# Side-chain replacements in a minibinder against a DNA repair methyltransferase

The target was methylated-DNA--[protein]-cysteine S-methyltransferase from the Terrabacteria group: MGQTVTWYYCKMIINNEEWIIAASDKGLIFVGQTEQELINYKDKIKNQEIILRENGDKLVRYCNQIKEYFHHQRKVFTLPLDLIGTTFQQVVWNSLLTIPYGQTKYYQEIAEIINRPQATRAVGQAIGANPVLIIVPCHRVIGKNKNLTGFRGGLTLKEHLLKLEQE

The starting design was an 85-residue minibinder: MTPEELEARLDAMLDELARIGGPPGPRFERRVEKMSDDELNDLLNRALTVIFEVKADKEFAAANADKVKLLDRYIDGALRVDNRR

Backbone model:
């Protein structure tokens, strides 16, 4: 059956906004904006008992790189990832990692990259399920009419991250 | 994943799709058209998951090429319905 797994998490404040970061021993599991979002994500994972432990000391590397990103000191992350999702979700999320800082791709381009050019809506659903904001750059995927669908962090955050990466 | 697990997942997915509307084609697509957005998204996620898992094992995919092609045809049909929404 399932194993007991510990996720370490911390809260950090950047530019007066709260961020929640969580990682397993394998790598980064979650980046979001509220502890409730982390809890909701944990609860979706079946057949595994997950224990959340607040421990900022274990997350220093992750938090430092995210701070550097917001302060224009980092464009590329070197953090290990532990992405939990279906194989299709993981295929989509890994394709996002190929979009460079300051660039965007259309949802249809992502569908083409994964060799499923007709799966644009399914790709959008997978992008919206991204558990690791910023590092898995779902904000860099846009609609052809500038529709901001499939982004978990909301329209305001997506616009902020895109603007930040143009500066 | 073992070849036995891959075969079981592929067969189960194909059996489910056949129960929806028989072989790939207009009848299958009409049945899929009646699904809610949530139902269709779930079906596509599961079917796409299976096709990516199978294709990652190149020897298995080659040995089961007819089944893989059949699953691709089902997925293409469901995607046509999804794209009309």
């Amino acid at each position: 059956m399932g194993q007991t797994v510990t996720w370490y998490y911390c809260k950090m404040i950047i530019n007066n906004e709260e961020w929640i970061i969580a990682a397993s021993d394998k790598g980064l599991i979650f980046v979001g904006q509220t502890e409730q979002e982390l809890i909701n994500y944990k609860d979706k994972i079946k057949n595994q008992e997950i224990i959340l432990r607040e421990n900022g000391d274990k997350l220093v590397r992750y938090c430092n790189q995210i701070k550097e990103y917001f302060h224009h000191q980092r464009k590329v992350f070197t953090l290990p990832l532990d992405l939990i999702g279906t194989t299709f979700q993981q295929v989509v999320w890994n394709s996002l990692l190929t979009i460079p800082y300051g660039q965007t791709k259309y949802y249809q381009e992502i569908a083409e990259i994964i060799n499923r050019p007709q799966a644009t809506r399914a790709v959008g659903q997978a992008i919206g399920a991204n558990p690791v904001l910023i590092i898995v750059p779902c904000h860099r995927v846009i609609g052809k009419n500038k529709n901001l669908t499939g982004f978990r962090g909301g329209l305001t955050l997506k616009e902020h991250l895109l603007k930040l990466e143009q500066e | 994943m073992t070849p036995e697990e891959l075969e079981a997942r592929l067969d189960a997915m194909l059996d489910e799709l056949a129960r929806i509307g028989g072989p790939p084609g207009p009848r299958f697509e009409r049945r899929v058209e009646k699904m809610s957005d949530d139902e269709l998204n779930d079906l596509l996620n599961r079917a796409l998951t299976v096709i990516f898992e199978v294709k990652a094992d190149k020897e298995f995919a080659a040995a089961n090429a007819d089944k893989v092609k059949l699953l691709d045809r089902y997925i293409d049909g469901a995607l046509r319905v999804d794209n009309r929404r």

The binder's third helix lay against target Thr86, Thr87 and Gln125 and a hydrophobic patch formed by Phe88, Val91 and Ile114. Its fourth helix faced target Arg121 and a loop bearing Arg116, Gln118 and Ala119. All structures and binding effects described here were computed rather than measured.

Each variant was built from, and compared with, the current lead, meaning the best design up to that point. All replacements were in the binder.

## Glu53Asp

The Glu53Asp replacement compromised predicted affinity for the target. In helix 3, both glutamate and aspartate hydrogen-bonded to target Thr87 and rested against it, so the contacts did not explain the loss. The shorter aspartate may have reached its partner less comfortably. The starting design remained the current lead.

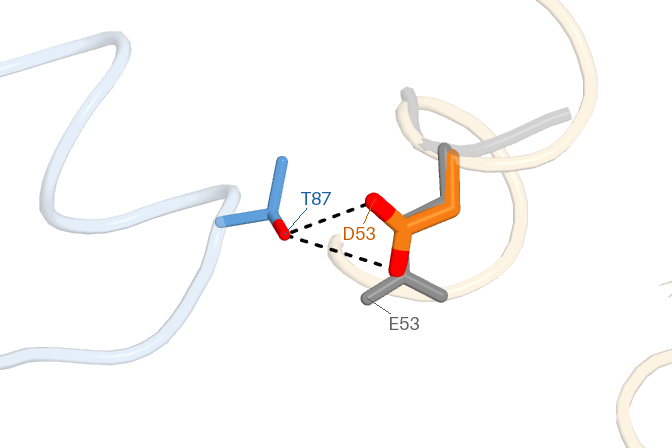
Glu53Asp is shown beside target Thr87, with the old side chain gray, the new one orange and the target blue. Each close-up shows one of several predicted models, with close polar atoms joined by dashes; only those that persist from model to model count as bonds in the text.

## Arg31Lys/Asn45Asp/Leu79Glu

In the presence of Arg31Lys/Asn45Asp/Leu79Glu, modelled binding appeared greatly enhanced. In helix 4, Glu79 preserved leucine's packing against target Gln118 and Ala119 and added a salt bridge to Arg116. In helix 3, Asp45 retained the hydrogen bond to target Thr86 and now also packed against it. Position 31, in helix 2, had no lasting contact before or after.

Either new carboxylate could have helped against this arginine-bearing site, but their contributions could not be separated. All three replacements were carried forward.

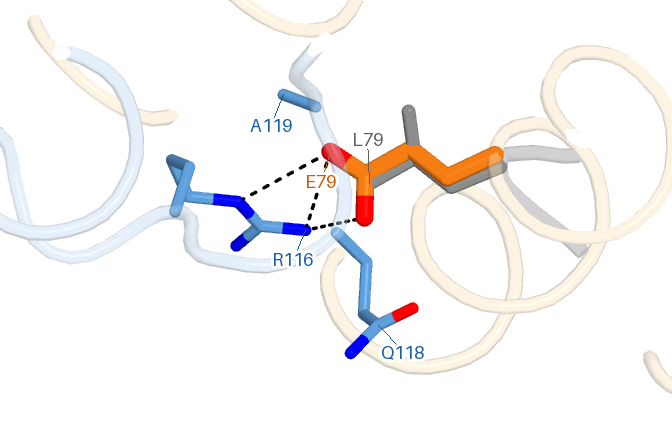
Leu79Glu is shown with target Arg116, Gln118 and Ala119.

## Asn41Leu

With Asn41Leu, predicted binding went up. Asparagine at this helix 3 position had leaned only on target Gln125, whereas leucine also reached Arg121 and Ala122. Nearby, binder Asp45 gained contact with target Phe88.

Arginine and glutamine have hydrocarbon stems beneath their polar tips, and together with alanine's methyl group these probably offered leucine a suitable nonpolar surface. This variant became the current lead.

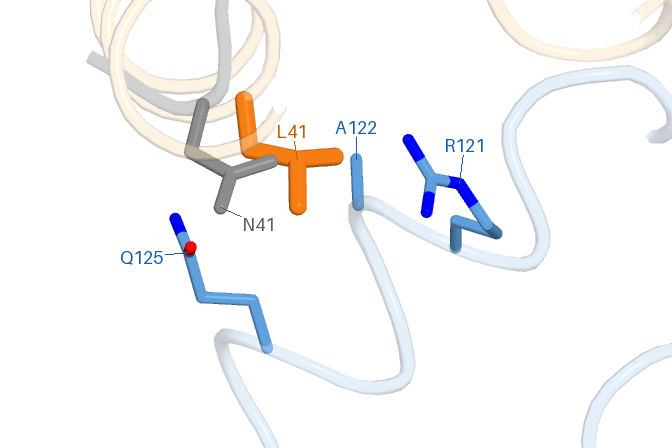
Asn41Leu is shown with target Arg121, Ala122 and Gln125.

## Leu41Lys/Asp45Tyr/Glu79Thr

With Leu41Lys/Asp45Tyr/Glu79Thr in place, the binder was predicted to fall far short of the current lead. It could not be placed reliably on the target, leaving its contacts unknown. Possible causes included a positive charge near target Arg121, a bulky ring beside Thr86 and the removal of an acidic partner for Arg116.

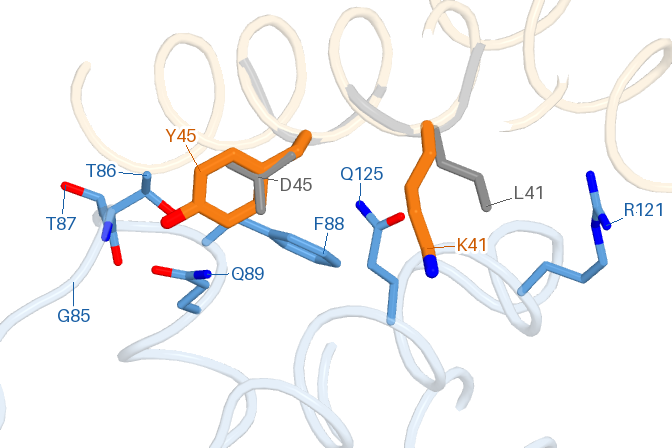
Leu41Lys and Asp45Tyr are overlaid on the current lead's pose, near target Thr86, Phe88, Arg121 and Gln125.

## Leu41Lys/Leu44Val/Glu53Leu

The Leu41Lys/Leu44Val/Glu53Leu combination severely weakened computed affinity. Lys41 touched target Gln125 but no longer packed against Arg121 or Ala122, and binder Asp45 lost contact with target Phe88. Leu53 still met target Thr87 but could not hydrogen-bond to it. Position 44, also in helix 3, only grazed target Ala122 in either form. The lost packing and hydrogen bond may both have contributed.

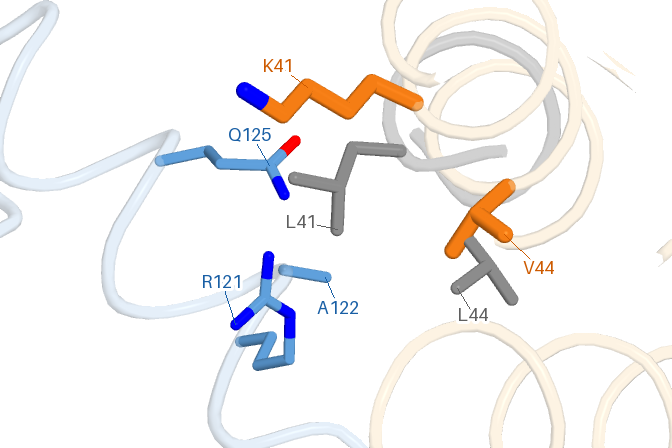
Leu41Lys and Leu44Val are shown with target Arg121, Ala122 and Gln125.

## Asp37Glu/Ile75Val/Glu79Leu

In the presence of Asp37Glu/Ile75Val/Glu79Leu, predicted binding appeared diminished. Glu37, in helix 3, kept aspartate's salt bridge to target Arg121 and added packing there. In helix 4, Val75 gave up a glancing contact with target Arg116, while Leu79 lost the salt bridge to that arginine but still lay against Gln118 and Ala119. A looser hold on Arg116 was one possible cause, although no replacement was isolated.

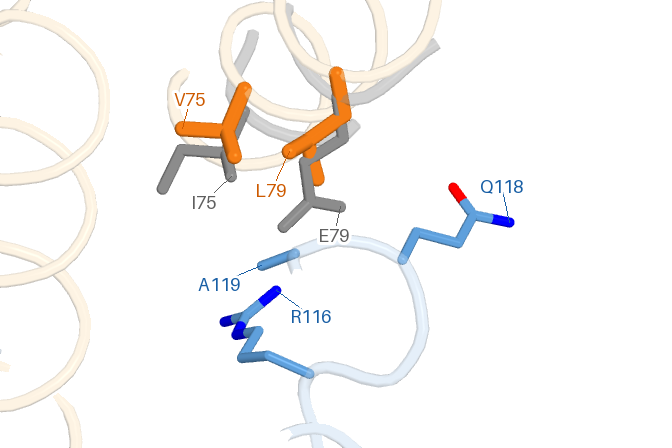
Glu79Leu and Ile75Val are shown with target Arg116, Gln118 and Ala119.

## Ile51Leu/Asp57Asn/Glu79Leu

With Ile51Leu/Asp57Asn/Glu79Leu, modelled binding stayed about where it was. Leu51, in helix 3, newly brushed target Arg116, and binder loop position 57 remained out of steady contact. Leu79 again kept its packing without the salt bridge. Either that bridge was dispensable or the accompanying changes compensated, so the preceding variant's decline could not simply be blamed on Glu79Leu.

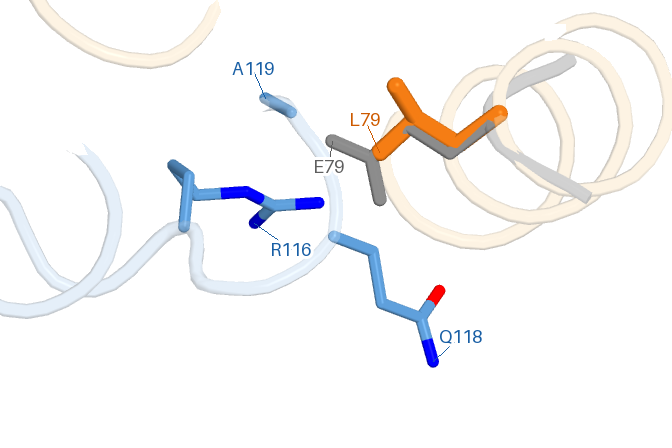
Glu79Leu is shown with target Arg116, Gln118 and Ala119.

## Leu41Arg/Asp45Asn/Asp72Pro

Carrying Leu41Arg/Asp45Asn/Asp72Pro, the binder was expected to underperform the current lead by a wide margin. No trustworthy bound arrangement emerged. In the current lead, Asp72 had paired with target Arg116; proline removed that charge and may have distorted helix 4. Arg41 could also have repelled target Arg121, while Asn45 neutralized the side chain that had faced target Thr86.

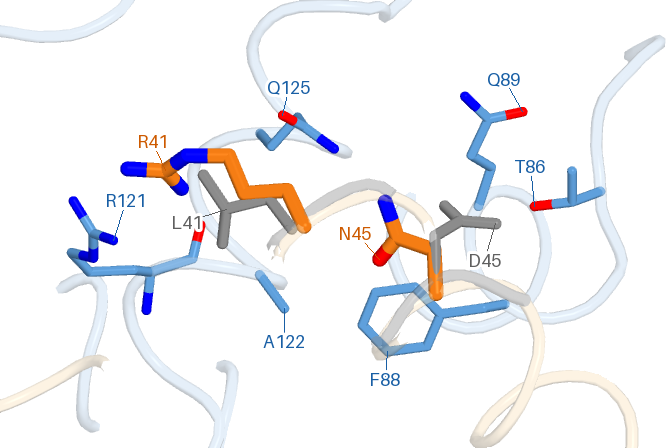
Asp45Asn and Leu41Arg are overlaid on the current lead's pose, near target Thr86, Phe88, Arg121 and Gln125.

## Glu79Gln

The Glu79Gln replacement left predicted affinity essentially intact. Glutamine, similar in shape to glutamate but neutral, maintained the packing against target Gln118 and Ala119 while losing the salt bridge to Arg116.

This single change suggested that the bridge added little, perhaps because binder Asp72 and Asp76 already engaged the same arginine. It also made Asn45Asp a plausible, though unproven, source of the earlier large gain.

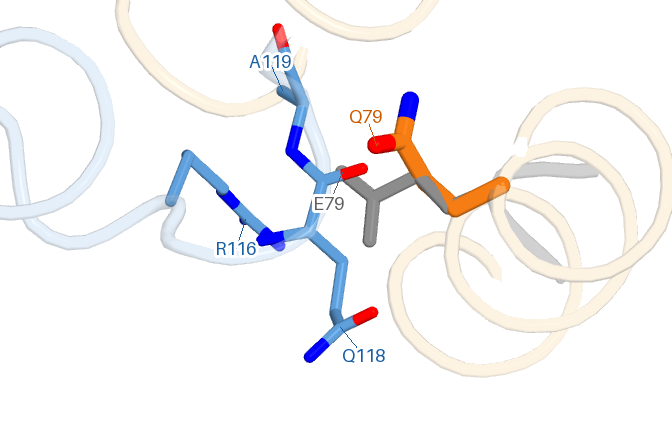
Glu79Gln is shown with target Arg116, Gln118 and Ala119.

## Asp45Ala/Phe52Ser/Asp76Gly

In the presence of Asp45Ala/Phe52Ser/Asp76Gly, computed binding appeared sharply reduced. Phe52, in helix 3, had nestled among target Phe88, Val91, Ile114 and Arg116, but the small, polar serine met only Thr87. Ala45 made no stable contact, and Gly76 lost helix 4 a salt bridge to target Arg116.

Neighbours changed too: binder Thr49 shifted its packing from target Thr87 to Thr86 and lost its hydrogen bond to the Phe88 backbone, while binder Leu41 left target Ala122. Uncovering the hydrophobic patch was probably one of several costs.

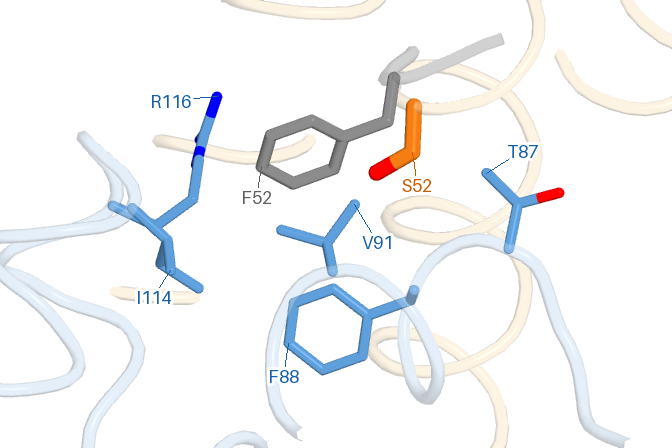
Phe52Ser is shown with target Thr87, Phe88, Val91, Ile114 and Arg116.

## Asp37Glu/Asp45Phe/Phe52Leu

With Asp37Glu/Asp45Phe/Phe52Leu, predicted binding went down steeply. The modelled complex was too uncertain to reveal new contacts. Phenylalanine at 45 could not have reproduced aspartate's side-chain hydrogen bond to target Thr86, and leucine at 52 may have covered the hydrophobic patch less fully. Glu37 at least preserved the charge that had paired with target Arg121.

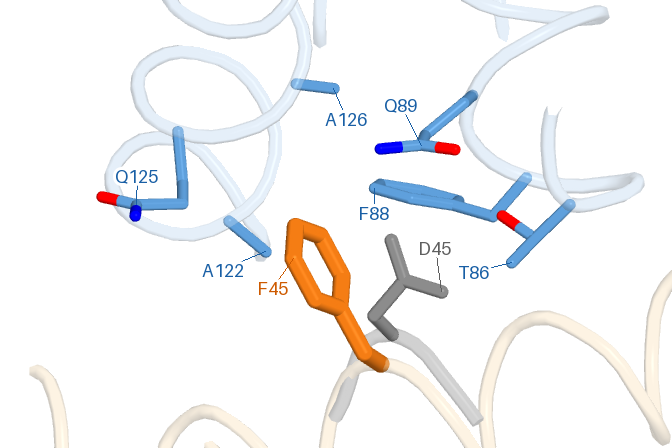
Asp45Phe is shown with target residues including Thr86, Phe88, Gln89 and Gln125.

## Ala8Glu/Asp72Arg/Glu79Asp

With Ala8Glu/Asp72Arg/Glu79Asp in place, the binder was predicted to trail far behind the current lead. Arg72 turned a salt bridge with target Arg116 into a close, presumably repulsive, meeting of positive charges. The shorter Asp79 touched target Gln118 but lost Ala119 and the bridge to Arg116, and binder Asn83 dropped a hydrogen bond to target Gln118. Position 8, in helix 1, stayed outside the interface, making the helix 4 changes the likelier causes.

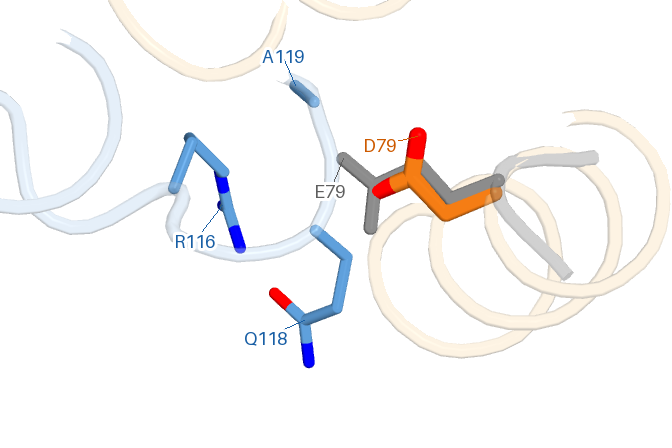
Glu79Asp is shown with target Arg116, Gln118 and Ala119.

## Glu79Pro

The Glu79Pro replacement greatly compromised modelled affinity. Proline retained contact with target Gln118 but lost Ala119 and the Arg116 salt bridge. Binder Asn83 also lost its hydrogen bonds to the backbone and side chain of target Gln118.

Because glutamine had been tolerated, charge loss was an unlikely explanation. Proline lacks the backbone NH that helices rely on, and it probably disturbed the end of helix 4.

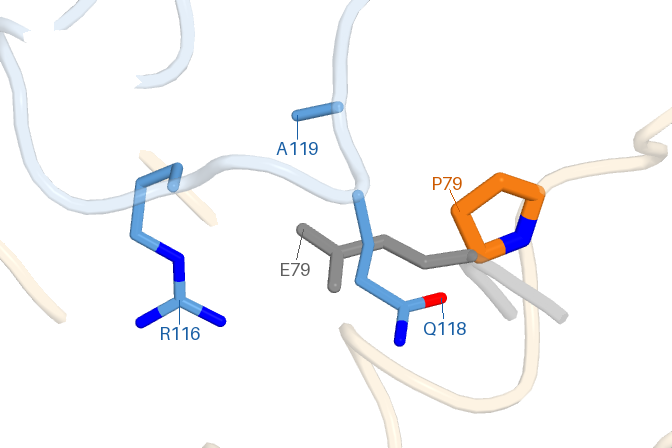
Glu79Pro is shown with target Arg116, Gln118 and Ala119.

## Asp45Phe/Leu48Lys/Glu79Asp

In the presence of Asp45Phe/Leu48Lys/Glu79Asp, predicted binding appeared much weaker. Without a dependable placement of the binder, only the old contacts offered clues. Leu48, in helix 3, had rested against target Phe88 and Arg116, an unpromising setting for a positive lysine. Phe45 removed a hydrogen-bonding partner for target Thr86, and Asp79 shortened the reach toward the target loop.

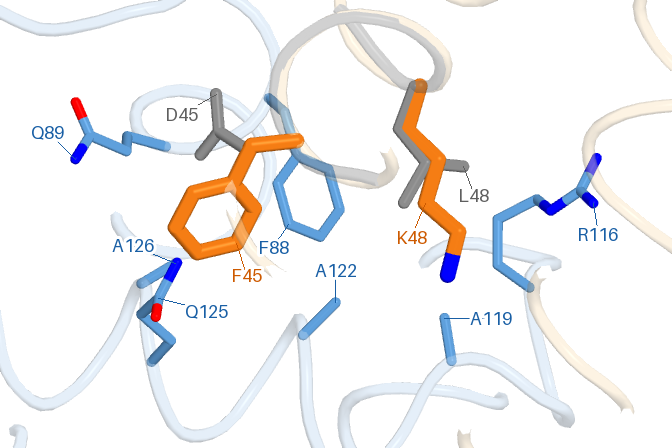
Asp45Phe and Leu48Lys are overlaid on the current lead's pose, near target Phe88, Arg116, Ala122 and Gln125.

## Glu79Tyr

With Glu79Tyr, computed binding held roughly steady. Tyrosine lay against target Gln118 and Ala119 without glutamate's salt bridge. Binder Asp76 also lost its bridge to target Arg116, and binder Asn83 its bond to the target Gln118 backbone. The contacts did not explain why these losses were tolerated, though the broad ring may have compensated. The current lead was retained.

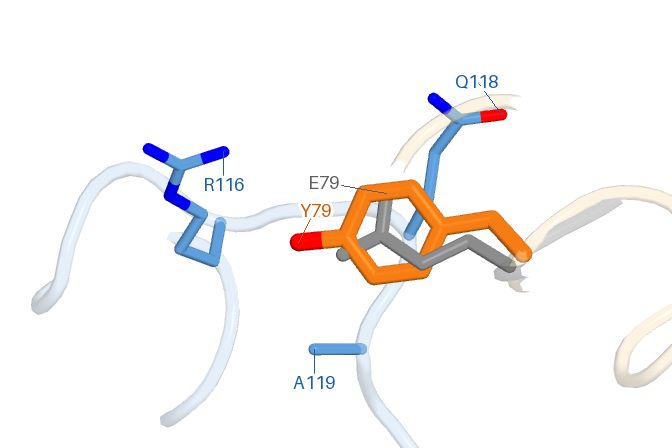
Glu79Tyr is shown with target Arg116, Gln118 and Ala119.

## The final design

The best design carried Arg31Lys/Asn41Leu/Asn45Asp/Leu79Glu. It was predicted to bind far better than the starting design, with a confidently modelled interface.

Its sequence was: MTPEELEARLDAMLDELARIGGPPGPRFERKVEKMSDDELLDLLDRALTVIFEVKADKEFAAANADKVKLLDRYIDGAERVDNRR

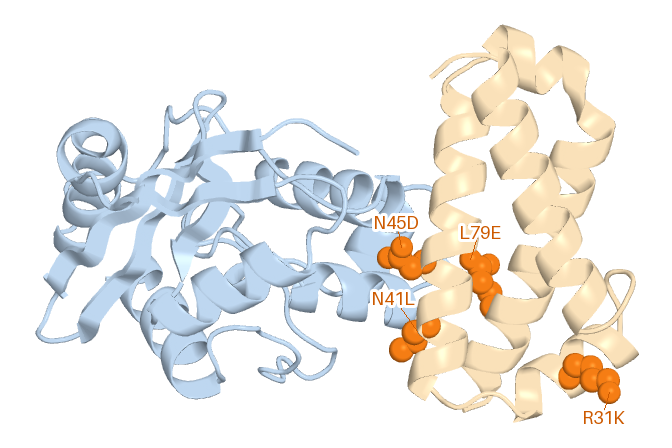
The final complex is shown with the target pale blue, the binder pale orange and the side chains of Arg31Lys/Asn41Leu/Asn45Asp/Leu79Glu as orange spheres.

## What this target wanted from a binder

The predictions favored a nonpolar face on binder helix 3: Leu41 against target Arg121, Ala122 and Gln125, with Leu48 and Phe52 over the patch around target Phe88. Alongside it, binder Asp45, Thr49 and Glu53 supplied hydrogen bonds to the target stretch from Thr86 to Phe88. Single replacements supported leucine over asparagine at 41 and glutamate over aspartate at 53; the other preferences rested on contacts or combined changes.

The favored designs also offered acids to the target's arginines, with binder Asp72 and Asp76 facing Arg116 and binder Asp37 and Asp82 facing Arg121. Binder position 79 accepted glutamate, glutamine or tyrosine, apparently needing a helix-compatible residue that reached target Gln118 and Ala119 more than it needed a charge.

The predictions disfavored proline at binder position 79. They also disfavored combinations that put positive charge at 41, 48 or 72, proline at 72, an aromatic ring at 45, or a smaller side chain at 52.